Substitutions in an antibody Fv against a mycobacterial carrier domain

Target, a carrier domain-containing protein from Mycobacteriaceae (residues unprefixed): MAAIEERMNAIMLTIIRKRTPTADVGDFDKPIYDLDMDSLDVVDLSQALEKEFGVEADLDRVADCDTPSDIGSYFRKLIGSL

Starting Fv (heavy chain H: and light chain L:, each numbered sequentially): VH: QVQLQESGPGLVKPSETLSLTCTVSGFDISKAGLHWVRQAPGKGLEWLGVIIKLGYTEYNTPFTSRLTISVDTSKNQFSLKLSSVTAADTAVYYCARTDDHGLAHWGQGTLVTVSS VL: EIVLTQSPDFQSVTPKEKVTITCRASQSVDDDLHWYQQKPDQSPKLLIKHASTLQSGIPSRFSGSGSGTDFTLTINSLEAEDAATYYCQQSDSFILTFGQGTKLEIK

This is the structural model for those sequences.
Amino acid sequence: MAAIEERMNAIMLTIIRKRTPTADVGDFDKPIYDLDMDSLDVVDLSQALEKEFGVEADLDRVADCDTPSDIGSYFRKLIGSL
Amino acid sequence: QVQLQESGPGLVKPSETLSLTCTVSGFDISKAGLHWVRQAPGKGLEWLGVIIKLGYTEYNTPFTSRLTISVDTSKNQFSLKLSSVTAADTAVYYCARTDDHGLAHWGQGTLVTVSS
Amino acid sequence: EIVLTQSPDFQSVTPKEKVTITCRASQSVDDDLHWYQQKPDQSPKLLIKHASTLQSGIPSRFSGSGSGTDFTLTINSLEAEDAATYYCQQSDSFILTFGQGTKLEIK
Repeated sequence: MAAIEERMNAIMLTIIRKRTPTADVGDFDKPIYDLDMDSLDVVDLSQALEKEFGVEADLDRVADCDTPSDIGSYFRKLIGSL
Repeated sequence: QVQLQESGPGLVKPSETLSLTCTVSGFDISKAGLHWVRQAPGKGLEWLGVIIKLGYTEYNTPFTSRLTISVDTSKNQFSLKLSSVTAADTAVYYCARTDDHGLAHWGQGTLVTVSS
Repeated sequence: EIVLTQSPDFQSVTPKEKVTITCRASQSVDDDLHWYQQKPDQSPKLLIKHASTLQSGIPSRFSGSGSGTDFTLTINSLEAEDAATYYCQQSDSFILTFGQGTKLEIK
């Protein structure tokens, strides 16, 4: 796994664990709602990734993500544009 | 307009450190990723690594112990250091910049020969 | 590591003929697959971005297609100036990889 992707996963886990403390990367294919996250939590996750990597996310695209893995894939494309 | 130019010694002795600089213009070096790619004589392109915003780096797996990519924003320069070189590291070294994932901008390349 | 395998390694082609070069990825790379042309003693030149987006200044005889694992670069009516080595490259991973290259020669 690429070092940047490991950093992305760590940031996502920090936010997700505020709602599901036992979460791990193996849970990233689960629906976001099953991890006890709401739409404000998803905005917080997006903002944390935006700040860390200096990218701008489209909140409509983030809202269309069903899983943390979907969010990770979207941000991988944003960061790879750098 | 985006321009990149590699510079550095053309001859490096085995076991020493290969050190190159990429001087850039026409874009904000603090907001873009810069890639290093090499090509051994008669061979294909080999991606070495990237440095992106805030100094995050990614290296190709065979190079993780020997390669350092860094940036000096005050000089608009990126650097590559490859330690413990052998003849297998003889190559043309390119710096390159992406435009939406594609490596759209390349330097002219500089040949580095590793020889006693 | 995502391995890109090009086919063929080498091809000798008559001018005006259609040329097809393939690139197969060891796993899906979505549409994050790009094509480059490299002439002797020159830097690589980006031809096609995201599988099919032709770059500014590249002749319309070049086109690209595919997604996932199977990609094709097509040259519709080869010109003498198209003699070069062609590479595919993926950016789906933060660790980028290139195909081994396809060398085209003019008969």

All structures and binding effects here are predictions from computer-modelled interfaces, not measurements.

1. Problem: H:Ile52 in CDR-H2 rests against target Ile4, while L:Phe94 in CDR-L3 nestles among Ala2, Ile4, Glu5, Met8, Arg76 and Ile79. What would you expect H:I52F plus L:F94Y to do to predicted binding? Solution: Probably weaken it greatly. The model cannot place this variant reliably, and neither substitution can be blamed alone. The starting Fv remains the working design.

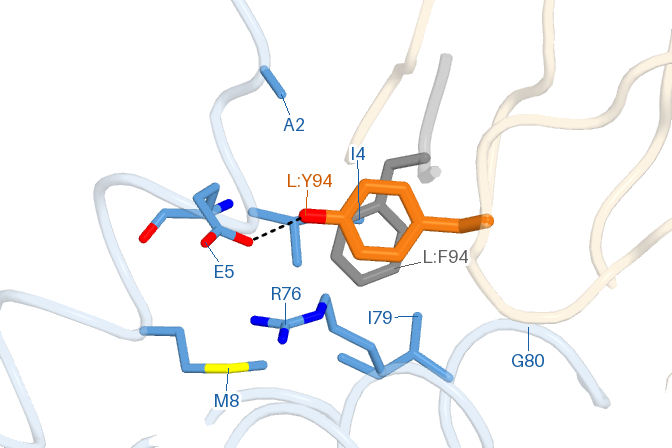
L:F94Y, with the old side chain gray and the new one orange, among blue target residues including Ile4, Met8, Arg76 and Ile79. Only one of the repeated predictions is pictured each time, with dashes for its possible hydrogen bonds; some don't hold up in repeat predictions, and the text doesn't count them.

2. Problem: H:Leu54 in CDR-H2 only grazes target Lys51 and Glu52. Is the Fv predicted to bind better with H:L54H? Solution: Yes, better. Histidine hydrogen-bonds to the Glu52 backbone, probably making use of a polar group that leucine cannot satisfy. H:L54H joins the working design.

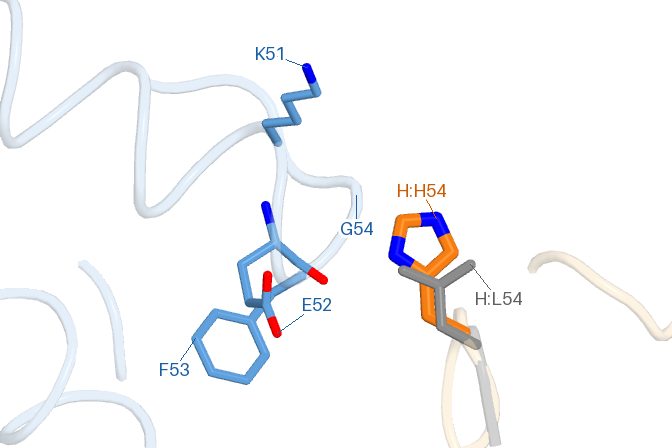
H:L54H beside target Lys51, Glu52, Phe53 and Gly54.

3. Problem: L:Phe94 lies between the target's N-terminal residues and the helix bearing Arg76 and Ile79. Does L:F94Y alone impair predicted binding? Solution: Yes, severely, and it is not kept. No dependable binding mode emerges, so contacts cannot explain the loss. The added hydroxyl may be hard to accommodate in this version of the Fv.

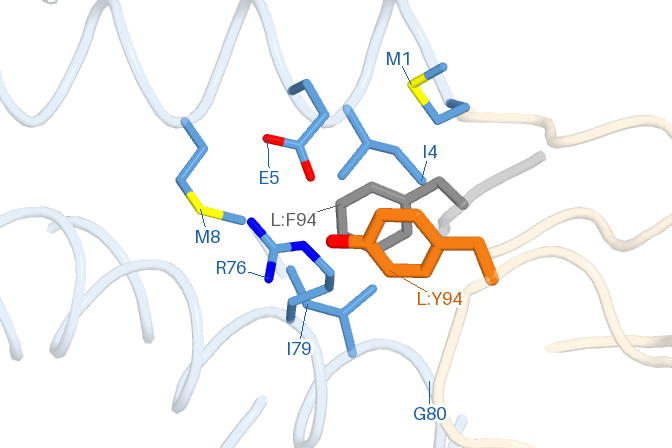
L:F94Y near target Met1, Ile4, Glu5, Met8, Arg76 and Ile79.

4. Problem: The neighbours of L:Phe94 include the target's hydrophobic Ile4, Met8 and Ile79 and its charged Glu5 and Arg76. Is L:F94E a predicted gain, loss or wash? Solution: A large loss, so phenylalanine stays. The complex is too uncertain to interpret, but a carboxylate plausibly suits this partly greasy patch poorly, even with an arginine nearby.

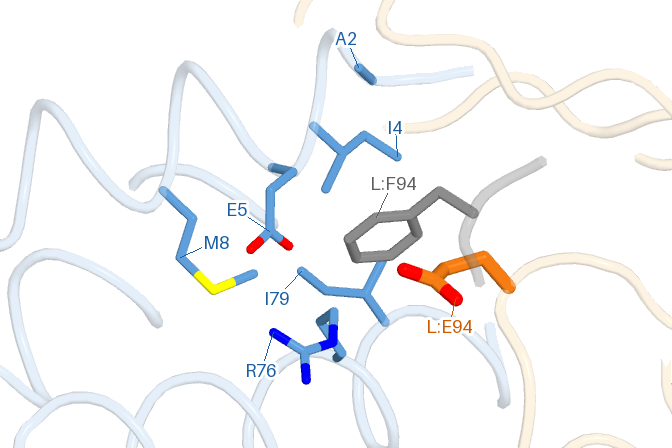
L:F94E among target Ile4, Glu5, Met8, Arg76 and Ile79.

5. Problem: L:F94M replaces the ring on that same patch with a flexible hydrophobic chain. Where does this variant stand relative to the working design in predicted binding? Solution: Far behind, and it is set aside. Methionine still reaches target Ile4, Arg76 and Ile79 but gives up Ala2, Glu5 and Met8. Hydrophobicity seems insufficient without the breadth and rigidity of a ring.

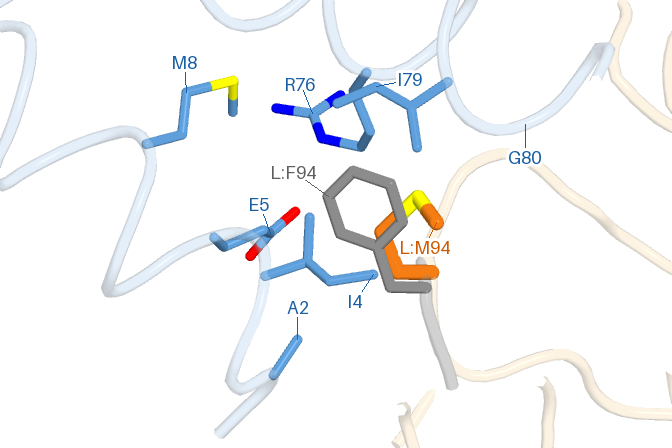
L:F94M with target Ala2, Ile4, Glu5, Met8, Arg76 and Ile79.

6. Problem: H:Gly33 in CDR-H1 brushes the target's last residue, Leu82, and L:Phe94 covers the patch around Ile4 and Ile79. Does H:G33A plus L:F94Y raise predicted binding? Solution: No, it falls, and neither is kept. Alanine remains marginal, tyrosine meets only Ile4, Arg76 and Ile79, and H:Lys53 lets go of Gly54 and Leu82. New packing by H:Ile52 and H:His54 apparently fails to compensate.

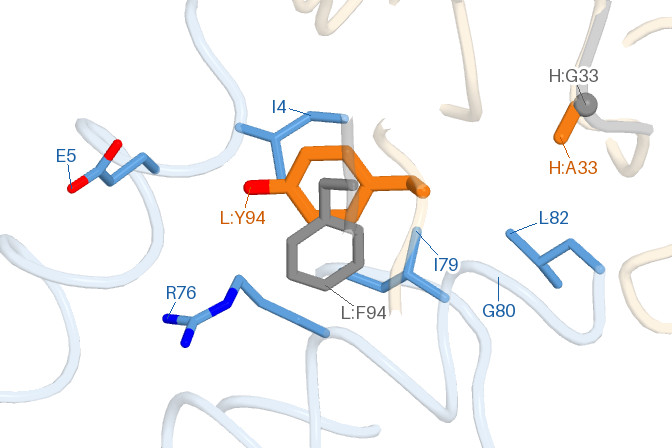
L:F94Y and H:G33A, with the old binder overlaid on the new pose, near target Ile4, Arg76, Ile79 and Leu82.

7. Problem: H:Lys53 in CDR-H2 touches target Gly54 and Leu82 and hydrogen-bonds to the Gly54 backbone, while L:Phe94 occupies its usual patch. What would you expect H:K53P plus L:F94Y to do to predicted binding? Solution: Probably strengthen it, and both enter the working design. Proline leans on Leu82, and tyrosine retains all the old ring's partners except Met8. New hydrogen bonds link H:His54 to the Lys51 backbone and the L:Asp92 backbone to Arg76. Since L:F94Y alone fares badly in variant 3, proline makes the difference, perhaps by stiffening CDR-H2 and adjusting how the Fv sits. Proline without the tyrosine is untested.

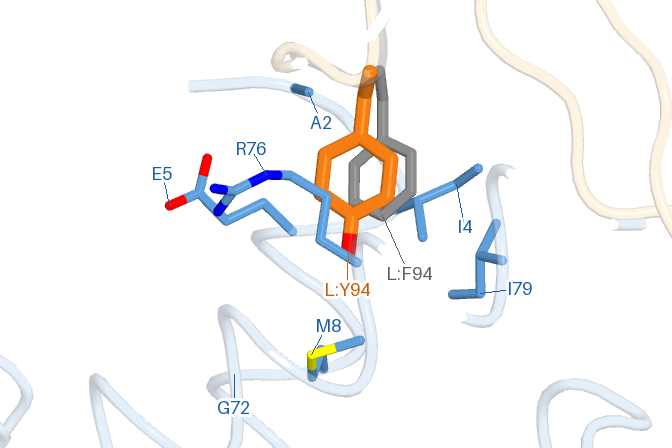
L:F94Y surrounded by target Ala2, Ile4, Glu5, Met8, Gly72, Arg76 and Ile79.

8. Problem: H:Thr57 in CDR-H2 makes only glancing contact with target Ala3 and Ile4. Does H:T57R impair predicted binding? Solution: Yes, severely, so threonine stays. Arginine finds no new partner, while H:His54 loses its bond to Lys51, H:Asp100 its bond to Ser81, and H:Glu58 its packing against Ala3. Although other contacts form, the long charged side chain may shift the interface unfavorably.

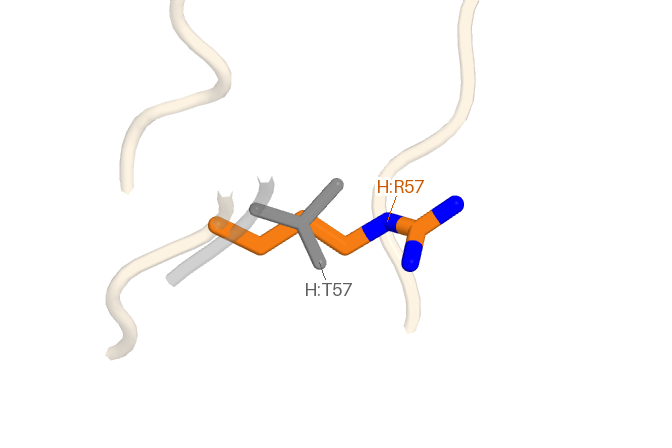
H:T57R, with no target residue close enough to be drawn.

9. Problem: H:Asp100 in CDR-H3 hydrogen-bonds to target Ser81, and L:Tyr94 lies against Ala2, Ile4, Glu5, Arg76 and Ile79. Is H:D100N plus L:Y94N a predicted gain, loss or wash? Solution: A large loss, and both are dropped. The model yields no trustworthy complex. Removing the ring is a plausible cause, but this variant cannot separate the two substitutions.

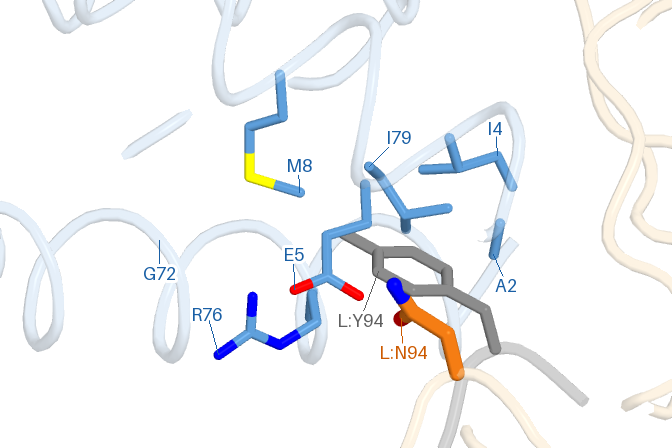
L:Y94N near target Ala2, Ile4, Glu5, Arg76 and Ile79.

10. Problem: L:Y94D puts a short acid in place of the ring that spans target Ala2, Ile4, Glu5, Arg76 and Ile79. Where does its predicted binding stand relative to the working design? Solution: Far behind, so tyrosine stays. Aspartate forfeits the ring's packing and sits near the negative charge of Glu5, probably adding repulsion to the lost surface.

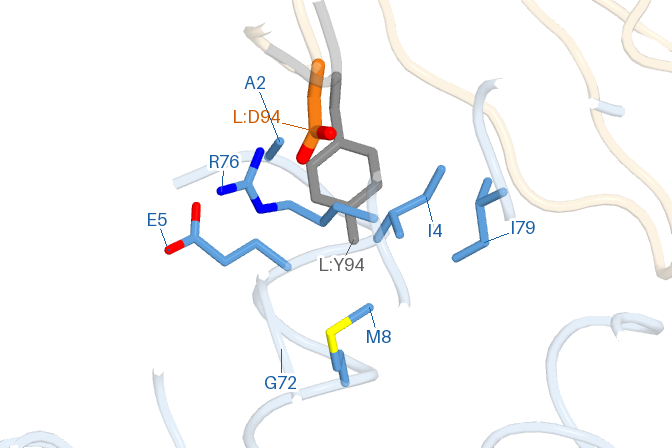
L:Y94D beside target Ile4, Glu5, Met8, Arg76 and Ile79.

11. Problem: H:Ile52 now contacts target Ile4, Ile79 and Leu82. Does H:I52E raise predicted binding? Solution: No, it drops sharply, and isoleucine is retained. The variant has no reliable placement, but burying a charge among these hydrocarbon side chains would likely be costly.

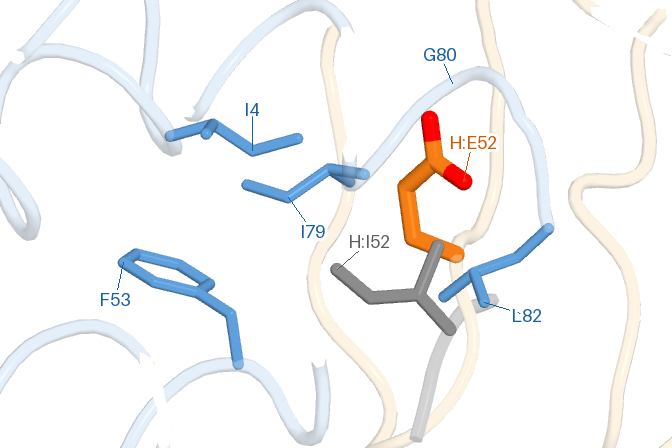
H:I52E among target Ile4, Phe53, Ile79 and Leu82.

12. Problem: H:Tyr56 in CDR-H2 lies against target Arg7, Glu52 and Phe53, hydrogen-bonding to Arg7 and Glu52. Does H:Y56N make the Fv bind better in the model? Solution: Yes, predicted binding goes up, and H:Y56N is carried forward. Asparagine bonds to both the backbone and side chain of Glu52 while still touching Phe53. Nearby, H:Ile52 trades Ile4 for Phe53, and H:His54 meets Gly54 but loses its Glu52 bond. The H:Asp100 bond to Ser81 also goes. The compact amide may let the loop settle closer to this helix end.

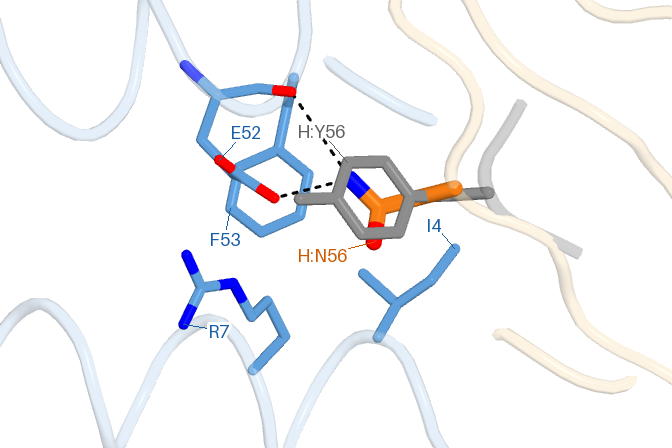
H:Y56N with target Ile4, Arg7, Glu52 and Phe53.

13. Problem: H:Asp100 now only skims target Gly80 and Ser81. What would you expect H:D100L to do to predicted binding? Solution: Probably weaken it, so aspartate stays. Leucine scarcely reaches Ser81, and neighbouring H:His101 loses its main-chain hydrogen bond with Gly80. A hydrophobic group seems to find little to bury here and may disturb the loop.

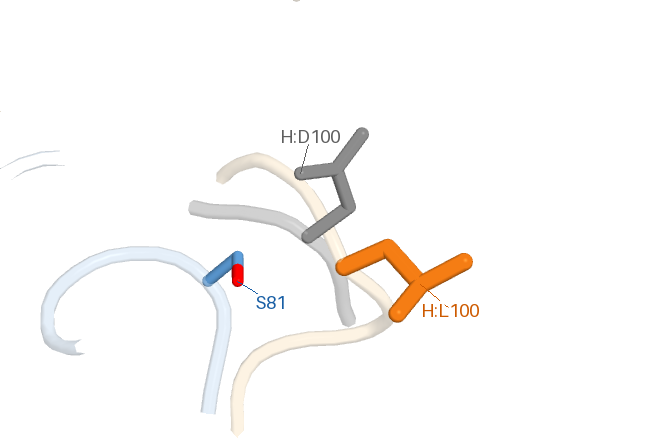
H:D100L beside target Ser81.

14. Problem: H:Asn56 hydrogen-bonds to target Glu52 and touches Phe53. Is the Fv predicted to bind better with H:N56F? Solution: No, much worse, and asparagine remains. Phenylalanine contacts Arg7, Glu52 and Phe53, like the original tyrosine, but its side chain cannot hydrogen-bond. Tyrosine and asparagine both bond to Glu52, which suggests that polarity matters more here than aromatic surface.

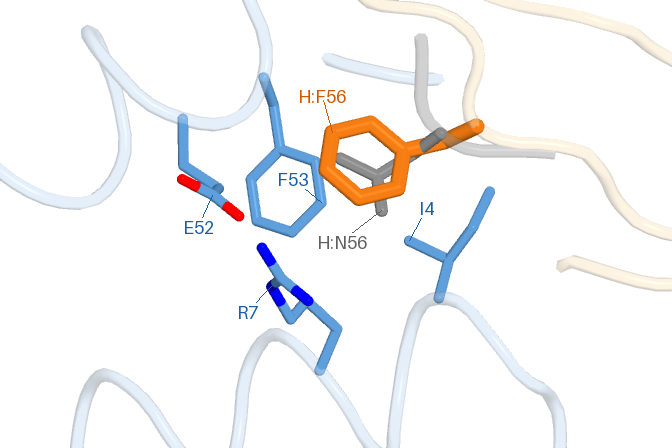
H:N56F near target Ile4, Arg7, Glu52 and Phe53.

15. Problem: H:Ile52 sits against target Phe53, Ile79 and Leu82. Does H:I52L impair predicted binding? Solution: Yes, it is impaired, and the substitution is not kept. Leucine holds Ile79 and picks up Ile4 but loses Phe53 and Leu82. As the two side chains are isomers, the position of the branch probably decides the fit.

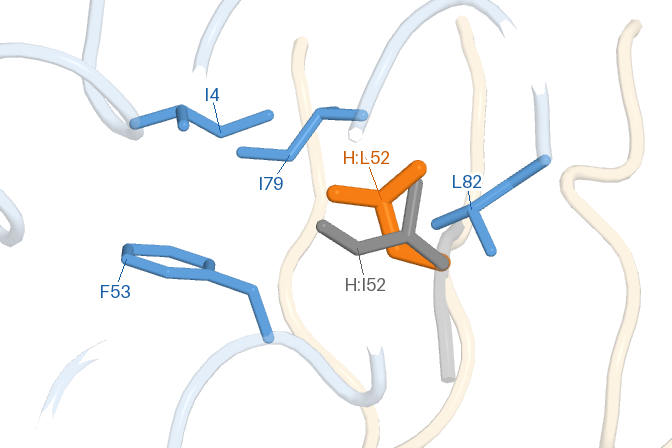
H:I52L with target Ile4, Phe53, Ile79 and Leu82.

16. Problem: H:Thr98 in CDR-H3 hydrogen-bonds to the backbone of target Leu82. Is H:T98I a predicted gain, loss or wash? Solution: A wash, so the working design keeps threonine. Isoleucine presses against Ser81 and Leu82, and H:His35 takes over bonding to the Leu82 backbone. These gains appear to be offset by lost contacts between H:Ile52 and Ile79, H:His101 and Gly80, and L:Asp92 and Lys77.

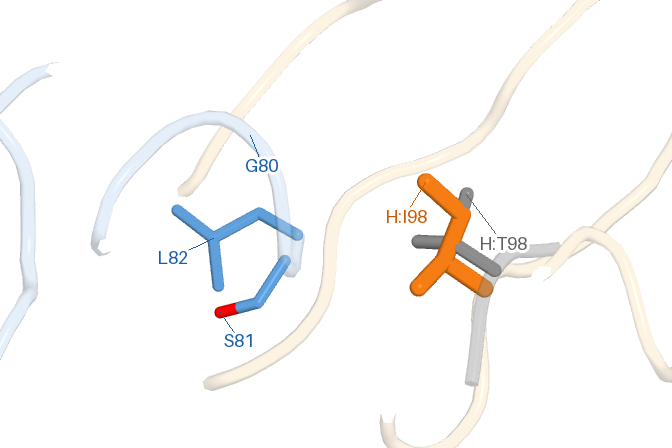
H:T98I beside target Gly80, Ser81 and Leu82.

17. Problem: H:His54 bonds to the backbone of target Lys51 and touches Gly54. H:His101 in CDR-H3 lies along Lys77, Gly80 and Ser81, bonding to the Lys77 and Gly80 backbones. Where does H:H54S plus H:H101L stand relative to the working design in predicted binding? Solution: Far behind, and both histidines stay. Serine contacts Phe53 and leucine contacts Gly80 and Ser81, but neither preserves those hydrogen bonds. The salt bridge from L:Asp30 to Lys77 also disappears. Lost polar contacts probably explain the drop, though each substitution's share is unknown.

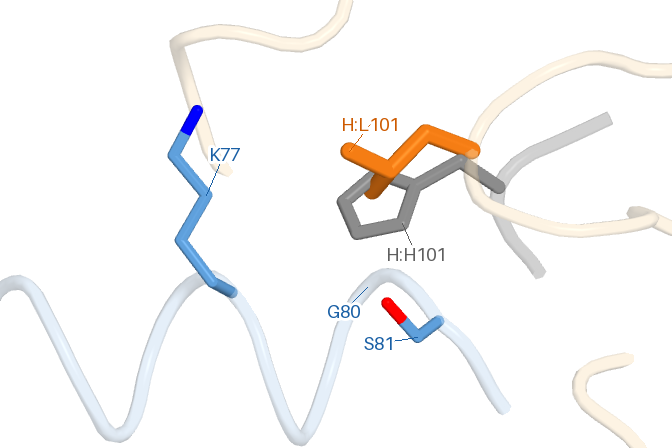
H:H101L with target Lys77, Gly80 and Ser81.

18. Problem: H:Thr98 still bonds to the backbone of target Leu82. Does H:T98L raise predicted binding? Solution: No, it falls, and threonine stays. Leucine makes nearly the same trades as isoleucine in variant 16, except that L:Asp30, rather than L:Asp92, loses its salt bridge to Lys77. The contacts do not clearly explain the difference, although the loop may prefer the beta-branching shared by threonine and isoleucine.

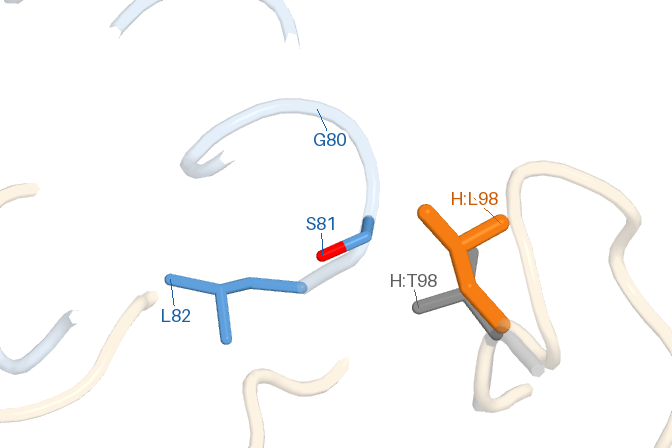
H:T98L near target Gly80, Ser81 and Leu82.

The best design overall is variant 12, which carries H:K53P, H:L54H, H:Y56N and L:F94Y. It has a confidently modelled interface and is predicted to bind far better than the starting Fv.

Final sequence: VH: QVQLQESGPGLVKPSETLSLTCTVSGFDISKAGLHWVRQAPGKGLEWLGVIIPHGNTEYNTPFTSRLTISVDTSKNQFSLKLSSVTAADTAVYYCARTDDHGLAHWGQGTLVTVSS VL: EIVLTQSPDFQSVTPKEKVTITCRASQSVDDDLHWYQQKPDQSPKLLIKHASTLQSGIPSRFSGSGSGTDFTLTINSLEAEDAATYYCQQSDSYILTFGQGTKLEIK

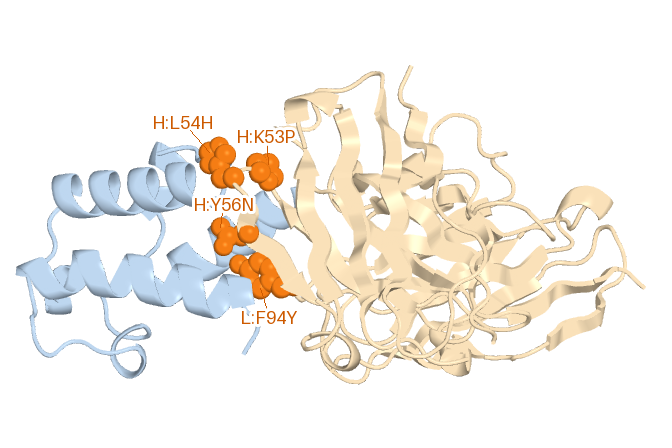
The whole final complex, with the target pale blue, the binder pale orange and the side chains that differ from the start as orange spheres.

For this target, the predictions favor closely fitted hydrophobic contacts bordered by hydrogen bonds to backbone at the helix ends. Light-chain position 94 calls for an aromatic ring against target Ile4, Arg76 and Ile79, with tyrosine favored only alongside H:Pro53. H:Ile52 supplies the preferred shape against Phe53, Ile79 and Leu82, while polar H:His54 and H:Asn56 engage Lys51 and Glu52.

In the final model, H:Glu58 bonds to the target backbone at Ala3 and Ile4, H:His101 at Lys77 and Gly80, and H:Thr98 at Leu82, although isoleucine does about as well as that threonine. L:Asp30, L:Asp32 and L:Asp92 form salt bridges with Lys77. These aspartates and H:Glu58 are never varied, so their value is inferred from contacts alone.

The predictions argue against acids at either hydrophobic anchor, a non-aromatic replacement for L:Tyr94, phenylalanine in place of H:Asn56, arginine in place of H:Thr57, and leucine at heavy-chain positions 52, 98 or 100.